# Mutating a nanobody against MsrB

The target is the peptide methionine sulfoxide reductase MsrB: MTQDAHSLDSAHDIPSDSSTVSSSDSTTNYKTLSDENWKAKLSAEEYRVLRRQGTERPYTGVYEQFWEAGTYVCKGCGAELFRSETKFDAGCGWPSFYEGIASDRIREIKDYSHGMIRIEARCARCDGHLGHVFDDGPKPTGLRYCINSVSLGFMKAEE

The starting binder is a nanobody, numbered sequentially rather than by an antibody scheme: QVQLVESGGGLVQAGGSLRLSCAASGRTIVVGTMGWFRQAPGKEREFVAAINLLGGSTYYADSVKGRFTISRDNAKNTVYLQMNSLKPEDTAVYYCAATFSTNIKGLTPEFAYYWGQGTQVTVSS

Computed backbone of the complex, before any changes:
């Protein structure tokens, strides 16, 4: 059985499960979901930020001063985005991370809005808006992913 | 990976009560929505109840309002469904489901990220 991605580990699971189970059980291709689907799934504020590139007010997000150990995920699709170990207090009013959880989980796009050039961060799986990336961050990466709490879910580490 | 495990199902006479539990093992969802669906033989999976894990607001299908109560125990990372005044038409496999959105009406079979294996509830007349 050939696989499309060479880095995908196919040794874990036997594809003998009902891989084409009822269509209601399949993992959705999140990039093809309609805007109406997202609007129905998300709260109004989640929709505004994730799908319409809104920004939450500084110092209001649930993760701004949140330091529990665990994994931050895309609220829209559940993809893992950041580890708590990379979170730092940037003093900017939004949760900030110096590194994504893996190199392929965050898509970076030039953003020309507001009369300046910034780098927008989006979830690579669902294209949901997360925030922006700056080069004024701490070691080891020098990067600051400045992220809307509204775009994030959190899975607490197992104790 | 979030793993959801339901328990508490069984056989009960009409008018009786059962309490279902859904434990999130492994990593725990801190903010989001958890809820219950059920599926009777030959029928589509239907929504029963949901709870917002941040604020605790709840939402119920019309068929269970006033009889079922969804609740959570933050210390145990467990969501409960208290089912009172059970009827034979409540007979189904009950599934726990979870998502990260705080929109409690957004928990649908198409958009739940995690599912449990199900627990059987049988209500005899």
């Amino acid at each position: 059985m050939t696989q499309d991605a060479h880095s995908l580990d196919s040794a874990h699971d036997i594809p003998s499960d009902s891989s084409t189970v009822s269509s209601s059980d399949s993992t959705t291709n999140y990039k093809t979901l309609s805007d109406e689907n997202w609007k129905a799934k998300l709260s109004a504020e989640e929709y505004r930020v994730l799908r319409r590139q809104g920004t939450e007010r500084p110092y209001t997000g649930v993760y701004e001063q949140f330091w529990e150990a665990g994994t931050y995920v895309c609220k829209g699709c559940g993809a893992e985005l950041f580890r708590s170990e990379t979170k730092f207090d940037a003093g900017c009013g939004w949760p900030s991370f110096y590194e994504g959880i893996a190199s392929d989980r965050i898509r970076e796009i030039k953003d020309y809005s507001h009369g300046m050039i910034r780098i927008e961060a989006r979830c690579a799986r669902c294209d949901g808006h997360l925030g922006h990336v700056f080069d004024d961050g701490p070691k080891p990466t020098g990067l600051r992913y400045c992220i809307n709490s509204v775009s994030l879910g959190f899975m607490k580490a197992e104790e | 990976q979030v793993q959801l495990v339901e328990s508490g199902g069984g056989l009960v006479q009409a008018g009786g009560s059962l309490r279902l539990s859904c434990a999130a093992s492994g990593r725990t969802i801190v903010v989001g929505t958890m809820g219950w669906f059920r599926q009777a033989p030959g029928k589509e999976r239907e929504f029963v109840a949901a709870i917002n894990l941040l604020g605790g607001s709840t939402y119920y299908a019309d068929s269970v309002k006033g009889r079922f109560t969804i609740s959570r125990d933050n210390a145990k990372n467990t969501v409960y469904l208290q089912m009172n005044s059970l009827k034979p038409e409540d007979t189904a496999v009950y599934y726990c489901a979870a998502t990260f959105s705080t929109n409690i009406k957004g928990l649908t079979p198409e958009f739940a990220y995690y599912w449990g294996q199900g627990t059987q509830v049988t209500v005899s007349s």

The site has two neighbouring parts. The binder's CDR3 meets a partly helical stretch of the target from A40 to E46, along with V73 and the loop from K75 to G78. Its CDR1 runs beside the target's strand at F154, M155 and K156. Every structure and binding effect here is inferred by computation, not observed. Each mutant is made from, and compared with, the best design so far, called the parent sequence.

1. Is F100→Y + F111→S likely to be harmful to binding? Yes, likely very harmful. In CDR3, F100 rests against the target's V73, K75, G78 and M155, while F111 lies on L33 and K41. The mutant cannot be placed reliably on the target. Adding a hydroxyl to one ring and removing the other may disturb both patches, but their shares cannot be separated.

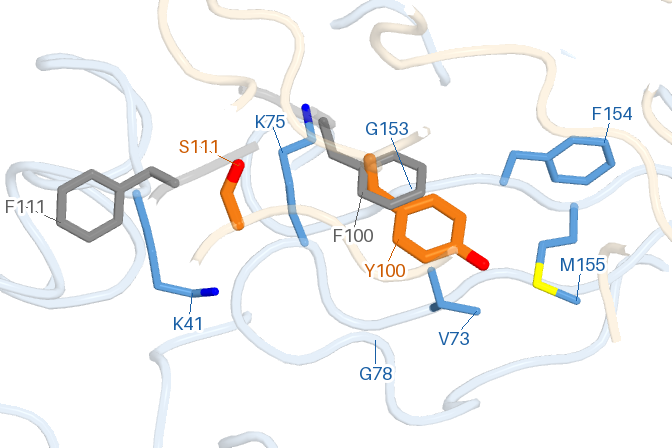
F100→Y + F111→S near the target's K41, V73 and M155, with old side chains gray, new ones orange and target residues blue. Throughout, dashed lines are the polar contacts of just the one model drawn; some don't hold up in repeat predictions, and the text doesn't count them.

2. True or false: I29→V + S101→H binds less tightly than the parent sequence. True, by prediction. I29 in CDR1 only grazes the target's F154, whereas S101 in CDR3 hydrogen-bonds to E46 and the backbone of K41. No dependable pose emerges. Histidine may be too bulky for serine's place, though the valine could contribute too.

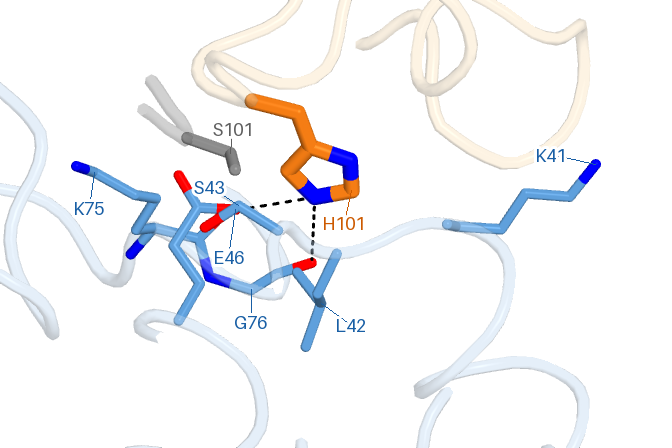
S101→H beside the target's K41, L42 and E46.

3. Suppose F100→P + E110→Q were introduced. What would happen to binding? It would probably weaken. The binder's E110 hardly reaches the target, just brushing T28, but F100 covers the patch around V73 and M155. The model settles on no clear complex, and the missing ring is the more obvious suspect.

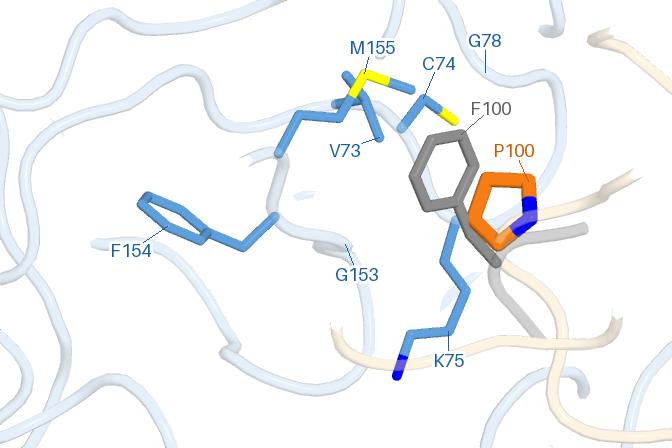
F100→P with the target's V73, K75 and M155.

4. Would F100→P alone make the binder better? Probably not; it looks far worse, and its placement is again uncertain. The proline is therefore enough to do damage without E110→Q. It presumably cannot span the target surface that phenylalanine covers, and it also constrains the backbone of CDR3.

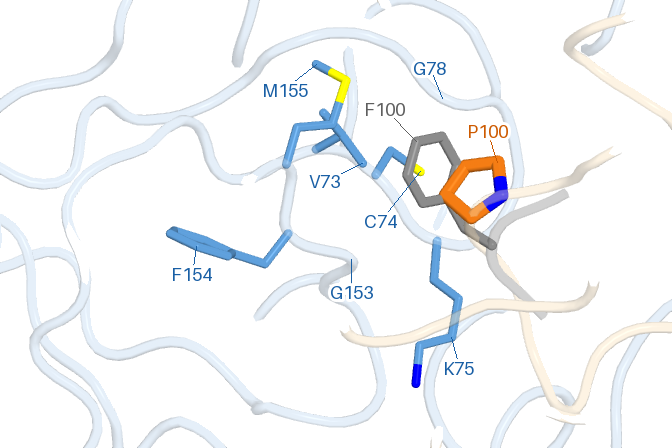
F100→P laid onto the parent sequence's pose, near the target's V73, K75 and M155.

5. What happens to affinity when N103→S is introduced? Predicted affinity falls. N103 in CDR3 hydrogen-bonds to the target's backbone at A40 and L42 and lies along K41, L42 and S43. With serine, no convincing pose is found. Serine can also form hydrogen bonds, but it may be too short to cover this stretch.

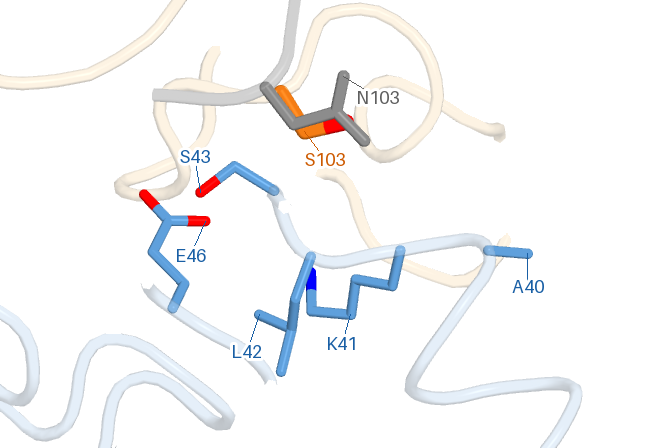
N103→S next to the target's A40, K41, L42 and S43.

6. Is T28→S + N103→D likely to be harmful? Yes, likely so, and the mutant's position on the target is unresolved. The binder's T28 pairs with the target's K156 backbone to backbone, which serine could in principle do too. Aspartate keeps asparagine's shape but cannot donate hydrogen bonds to backbone carbonyls. That may matter, although neither mutation is isolated.

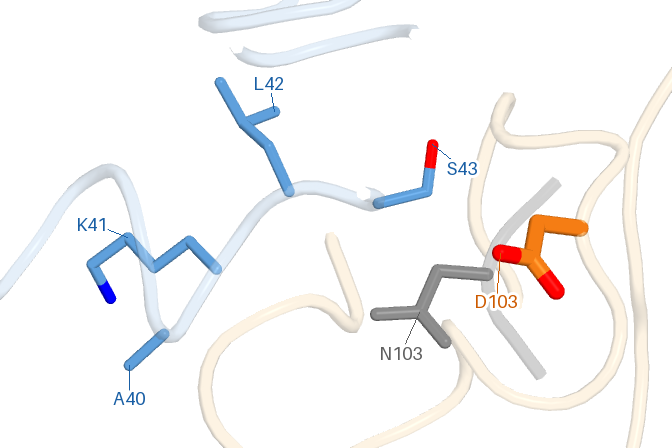
N103→D facing the target's A40, K41 and L42.

7. True or false: S101→D + G106→T binds less tightly than the parent sequence. True; it is predicted to bind far less tightly. No trustworthy complex forms in the model. Aspartate would put a negative charge where serine bonds to the target's acidic E46. Threonine adds bulk where CDR3's G106 skims A40 and K41. Either could be responsible.

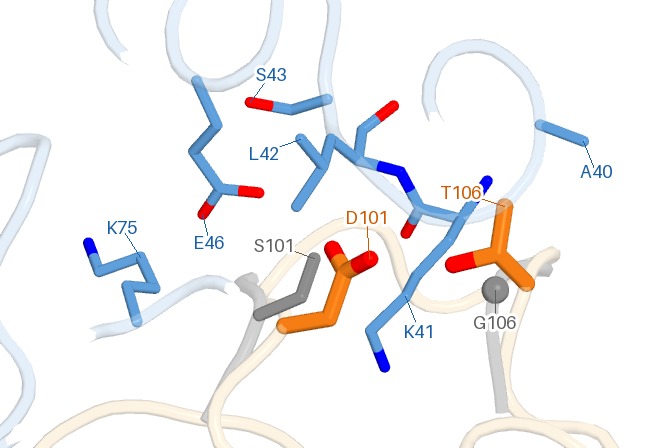
S101→D + G106→T laid onto the parent sequence's pose, by the target's A40, K41 and E46.

8. Suppose Y113→P were introduced. What would happen to binding? It would likely improve. Y113 in CDR3 lies against the target's Y30, C77 and G78 and hydrogen-bonds to the backbone of G76 and C77. Proline keeps only faint contact with Y30 and C77, and the pose shifts. These lost contacts do not explain the gain, but the tyrosine is evidently dispensable. The mutant becomes the parent sequence.

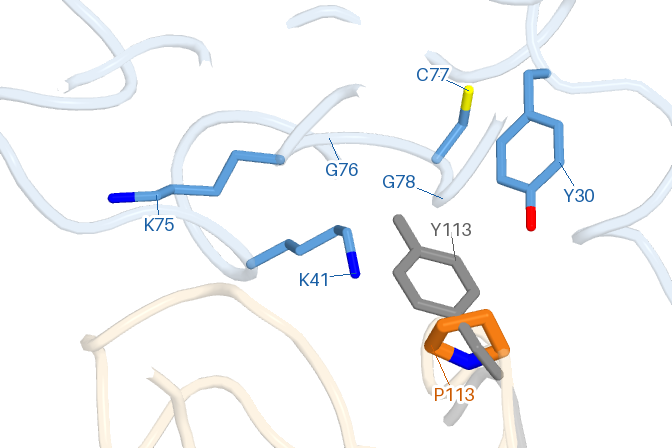
Y113→P near the target's Y30, G76, C77 and G78.

9. Would N103→E + P113→E make the binder better? Probably, yes. E113 forms a salt bridge with the target's K41 and rests on C77. E103 gives up asparagine's hydrogen bonds but lies along K41, L42 and S43. As the binder resettles, its E110 gains a backbone hydrogen bond to the target's T28, and F100 leaves G153. The new charge pair plausibly helps, though it is not tested alone. Both mutations are carried forward.

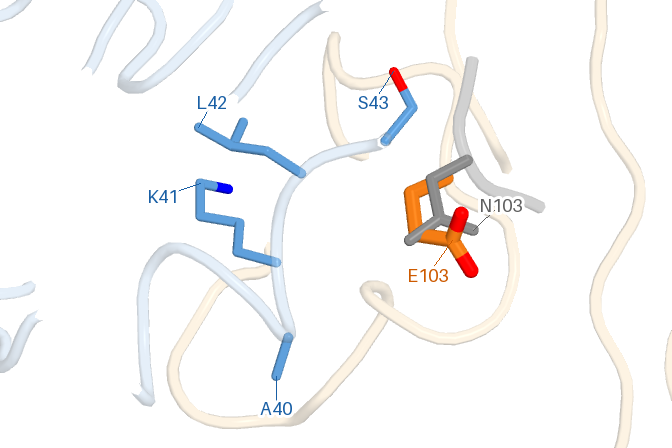
N103→E alongside the target's K41, L42 and S43.

10. What happens to affinity with T102→G + F111→L? It is expected to fall. T102 in CDR3 holds the target's E46 through both backbone and side chain, and glycine retains only the backbone bond. Leucine keeps F111's contacts with L33 and K41 but trades N37 for A40. The pose moves, and the binder's E110 loses its bond to the target's T28. The missing hydroxyl and the smaller side chain at 111 may each cost something.

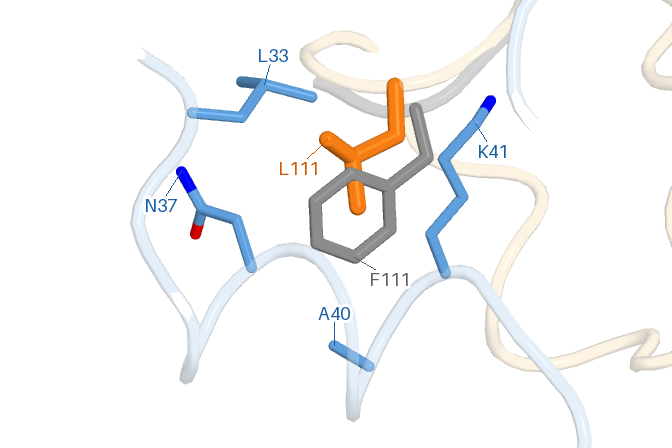
F111→L with the old binder laid onto the new pose, near the target's L33, N37, A40 and K41.

11. Is S101→H + E113→S likely to be harmful? Yes, likely severely, and the model cannot dock it with any certainty. Serine at 113 cannot make the salt bridge to the target's K41, and histidine again displaces the small residue that bonds to K41 and E46. Both mutations threaten the hold on the same lysine, which may explain the size of the drop.

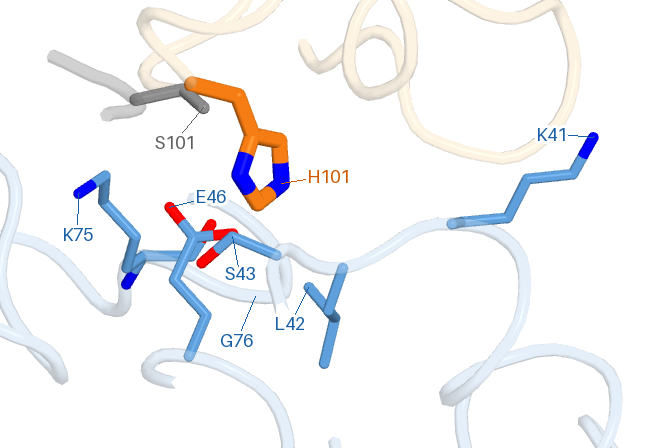
S101→H close to the target's K41, S43 and E46.

12. True or false: F100→W binds less tightly than the parent sequence. False; it is predicted to bind more tightly. Tryptophan keeps the contacts with the target's V73, K75, G78 and M155 and extends to G153 and F154. In the adjusted pose, the binder's I29 meets M155 and S101 meets L42, while E110 lets go of the target's T28. The larger ring seems to fill this mostly nonpolar patch better, and W100 is kept.

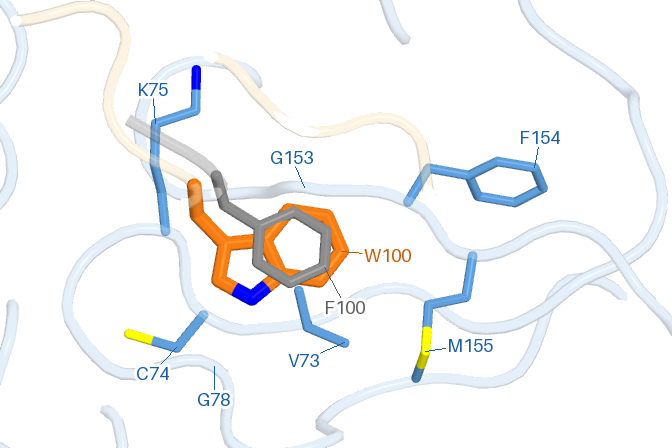
F100→W against the target's V73, K75, G153, F154 and M155.

13. Suppose G55→D + E103→N were introduced. What would happen to binding? It would likely improve. Position 55 in CDR2 has no lasting contact with the target before or after. The returning asparagine, in a shifted pose, restores hydrogen bonds to the target's backbone at A40 and L42. That suggests its amide suits this spot better than glutamate does, though an indirect effect of D55 remains possible. Both enter the parent sequence.

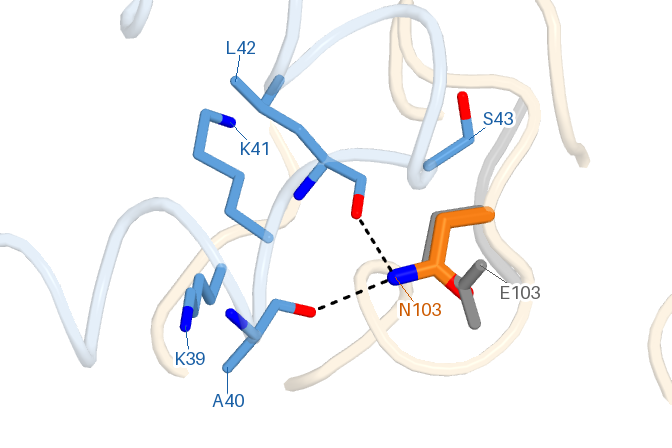
E103→N beside the target's A40, K41, L42 and S43.

14. Would R27→D + S101→D make the binder better? Probably not; it looks much worse, with no credible pose. R27 in CDR1 lies on the target's M155, which a short, charged aspartate would cover poorly. Aspartate at 101 again risks repulsion from E46. Both mutants containing it fare very badly, but each carries a second mutation.

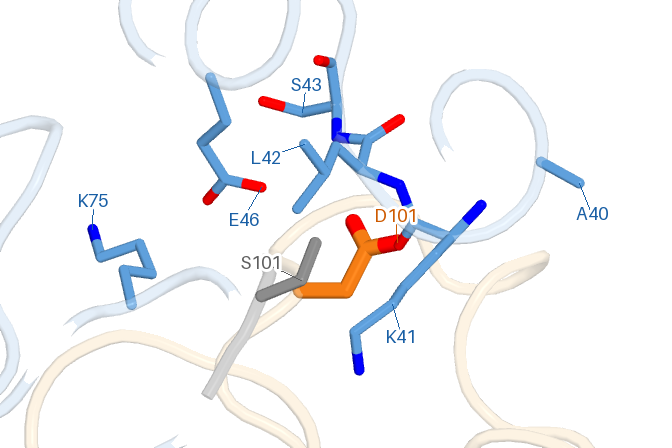
S101→D laid onto the parent sequence's pose, near the target's K41, L42 and E46.

15. What happens to affinity with T28→P? Modelled affinity falls. Proline preserves both the backbone hydrogen bond and the packing with the target's K156. The pose changes, however: the binder's V30 and N77 gain contacts with K156, while I29 comes off M155. Perhaps the rigid proline tilts CDR1 unfavorably, although the contacts alone do not settle it.

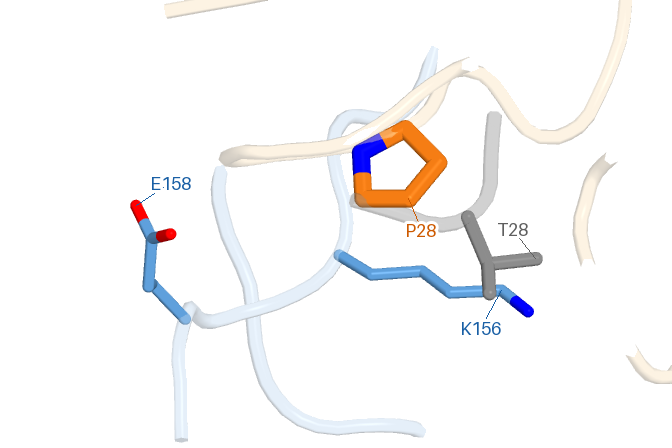
T28→P with the target's K156 and E158.

16. Is V30→I likely to be harmful? No, likely neutral. Despite a shift in pose, both residues lie against the target's F154 and pair with its backbone. That hydrogen bond needs no particular side chain, and the extra carbon finds no new partner. The parent sequence keeps V30.

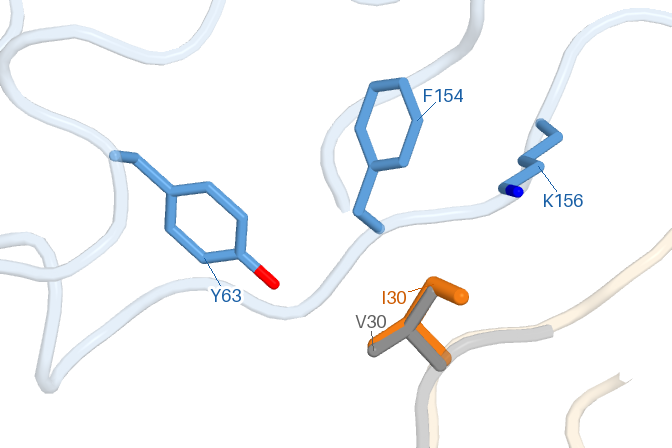
V30→I near the target's Y63, F154 and K156.

17. True or false: F111→V + Y114→W binds less tightly than the parent sequence. True, according to the prediction. Valine touches only the target's K41, losing N37, A40 and the backbone hydrogen bond. W114 fails to keep tyrosine's contact with S23. CDR1 also moves, with V30 gaining K156 as T28 loses its packing there and I29 leaves M155. The thinner interface may account for the decline, but neither mutation can be singled out.

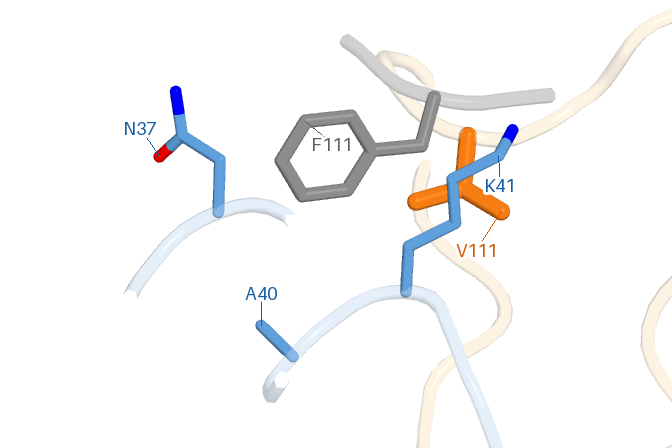
F111→V by the target's N37, A40 and K41.

18. Suppose G26→A + F111→Y were introduced. What would happen to binding? It would probably weaken. Position 26 in CDR1 only brushes the target's E158 either way. Tyrosine trades A40 for L33 and adds a hydrogen bond to N37, but the pose shifts and CDR1 loses the packing of T28 on K156 and I29 on M155. One extra hydrogen bond apparently does not make up for that, whichever mutation causes the movement.

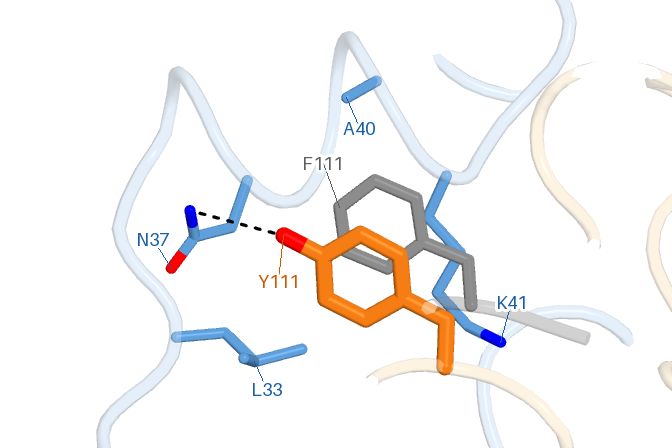
F111→Y among the target's L33, N37, A40 and K41.

The best design overall is mutant 13, which differs from the start by G55→D + F100→W + Y113→E. It has a confidently modelled interface and is predicted to bind far better than the starting nanobody: QVQLVESGGGLVQAGGSLRLSCAASGRTIVVGTMGWFRQAPGKEREFVAAINLLDGSTYYADSVKGRFTISRDNAKNTVYLQMNSLKPEDTAVYYCAATWSTNIKGLTPEFAEYWGQGTQVTVSS

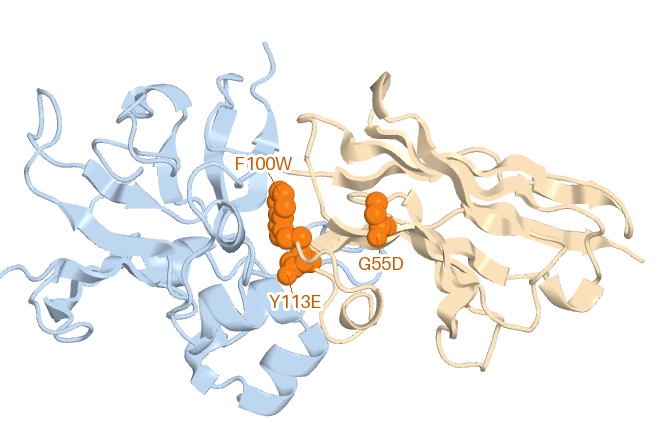
The whole final complex, with the target pale blue, the binder pale orange and the side chains that differ from the start as orange spheres.

So what does this target want from a binder? The predictions favor a large aromatic residue at 100, with tryptophan the best of those tried, spread over the target's V73, K75 and G153 to M155. Next they favor a compact polar run, S101, T102 and N103, bonding to the target's E46 and its backbone from A40 to L42. Around the target's K41 they favor phenylalanine at 111 and a glutamate at 113 that pairs with the charge, though neither is tested in isolation. In CDR1, they favor backbone pairing from T28 and V30 to the target's K156 and F154, with I29 on M155. Isoleucine serves about as well as valine at 30.

The predictions argue against proline at 28 or 100 and serine at 103. Less directly, since these come only from paired mutations, they discourage histidine or aspartate at 101, aspartate at 27 or 103, glycine at 102, and serine, leucine, valine or tyrosine at 111.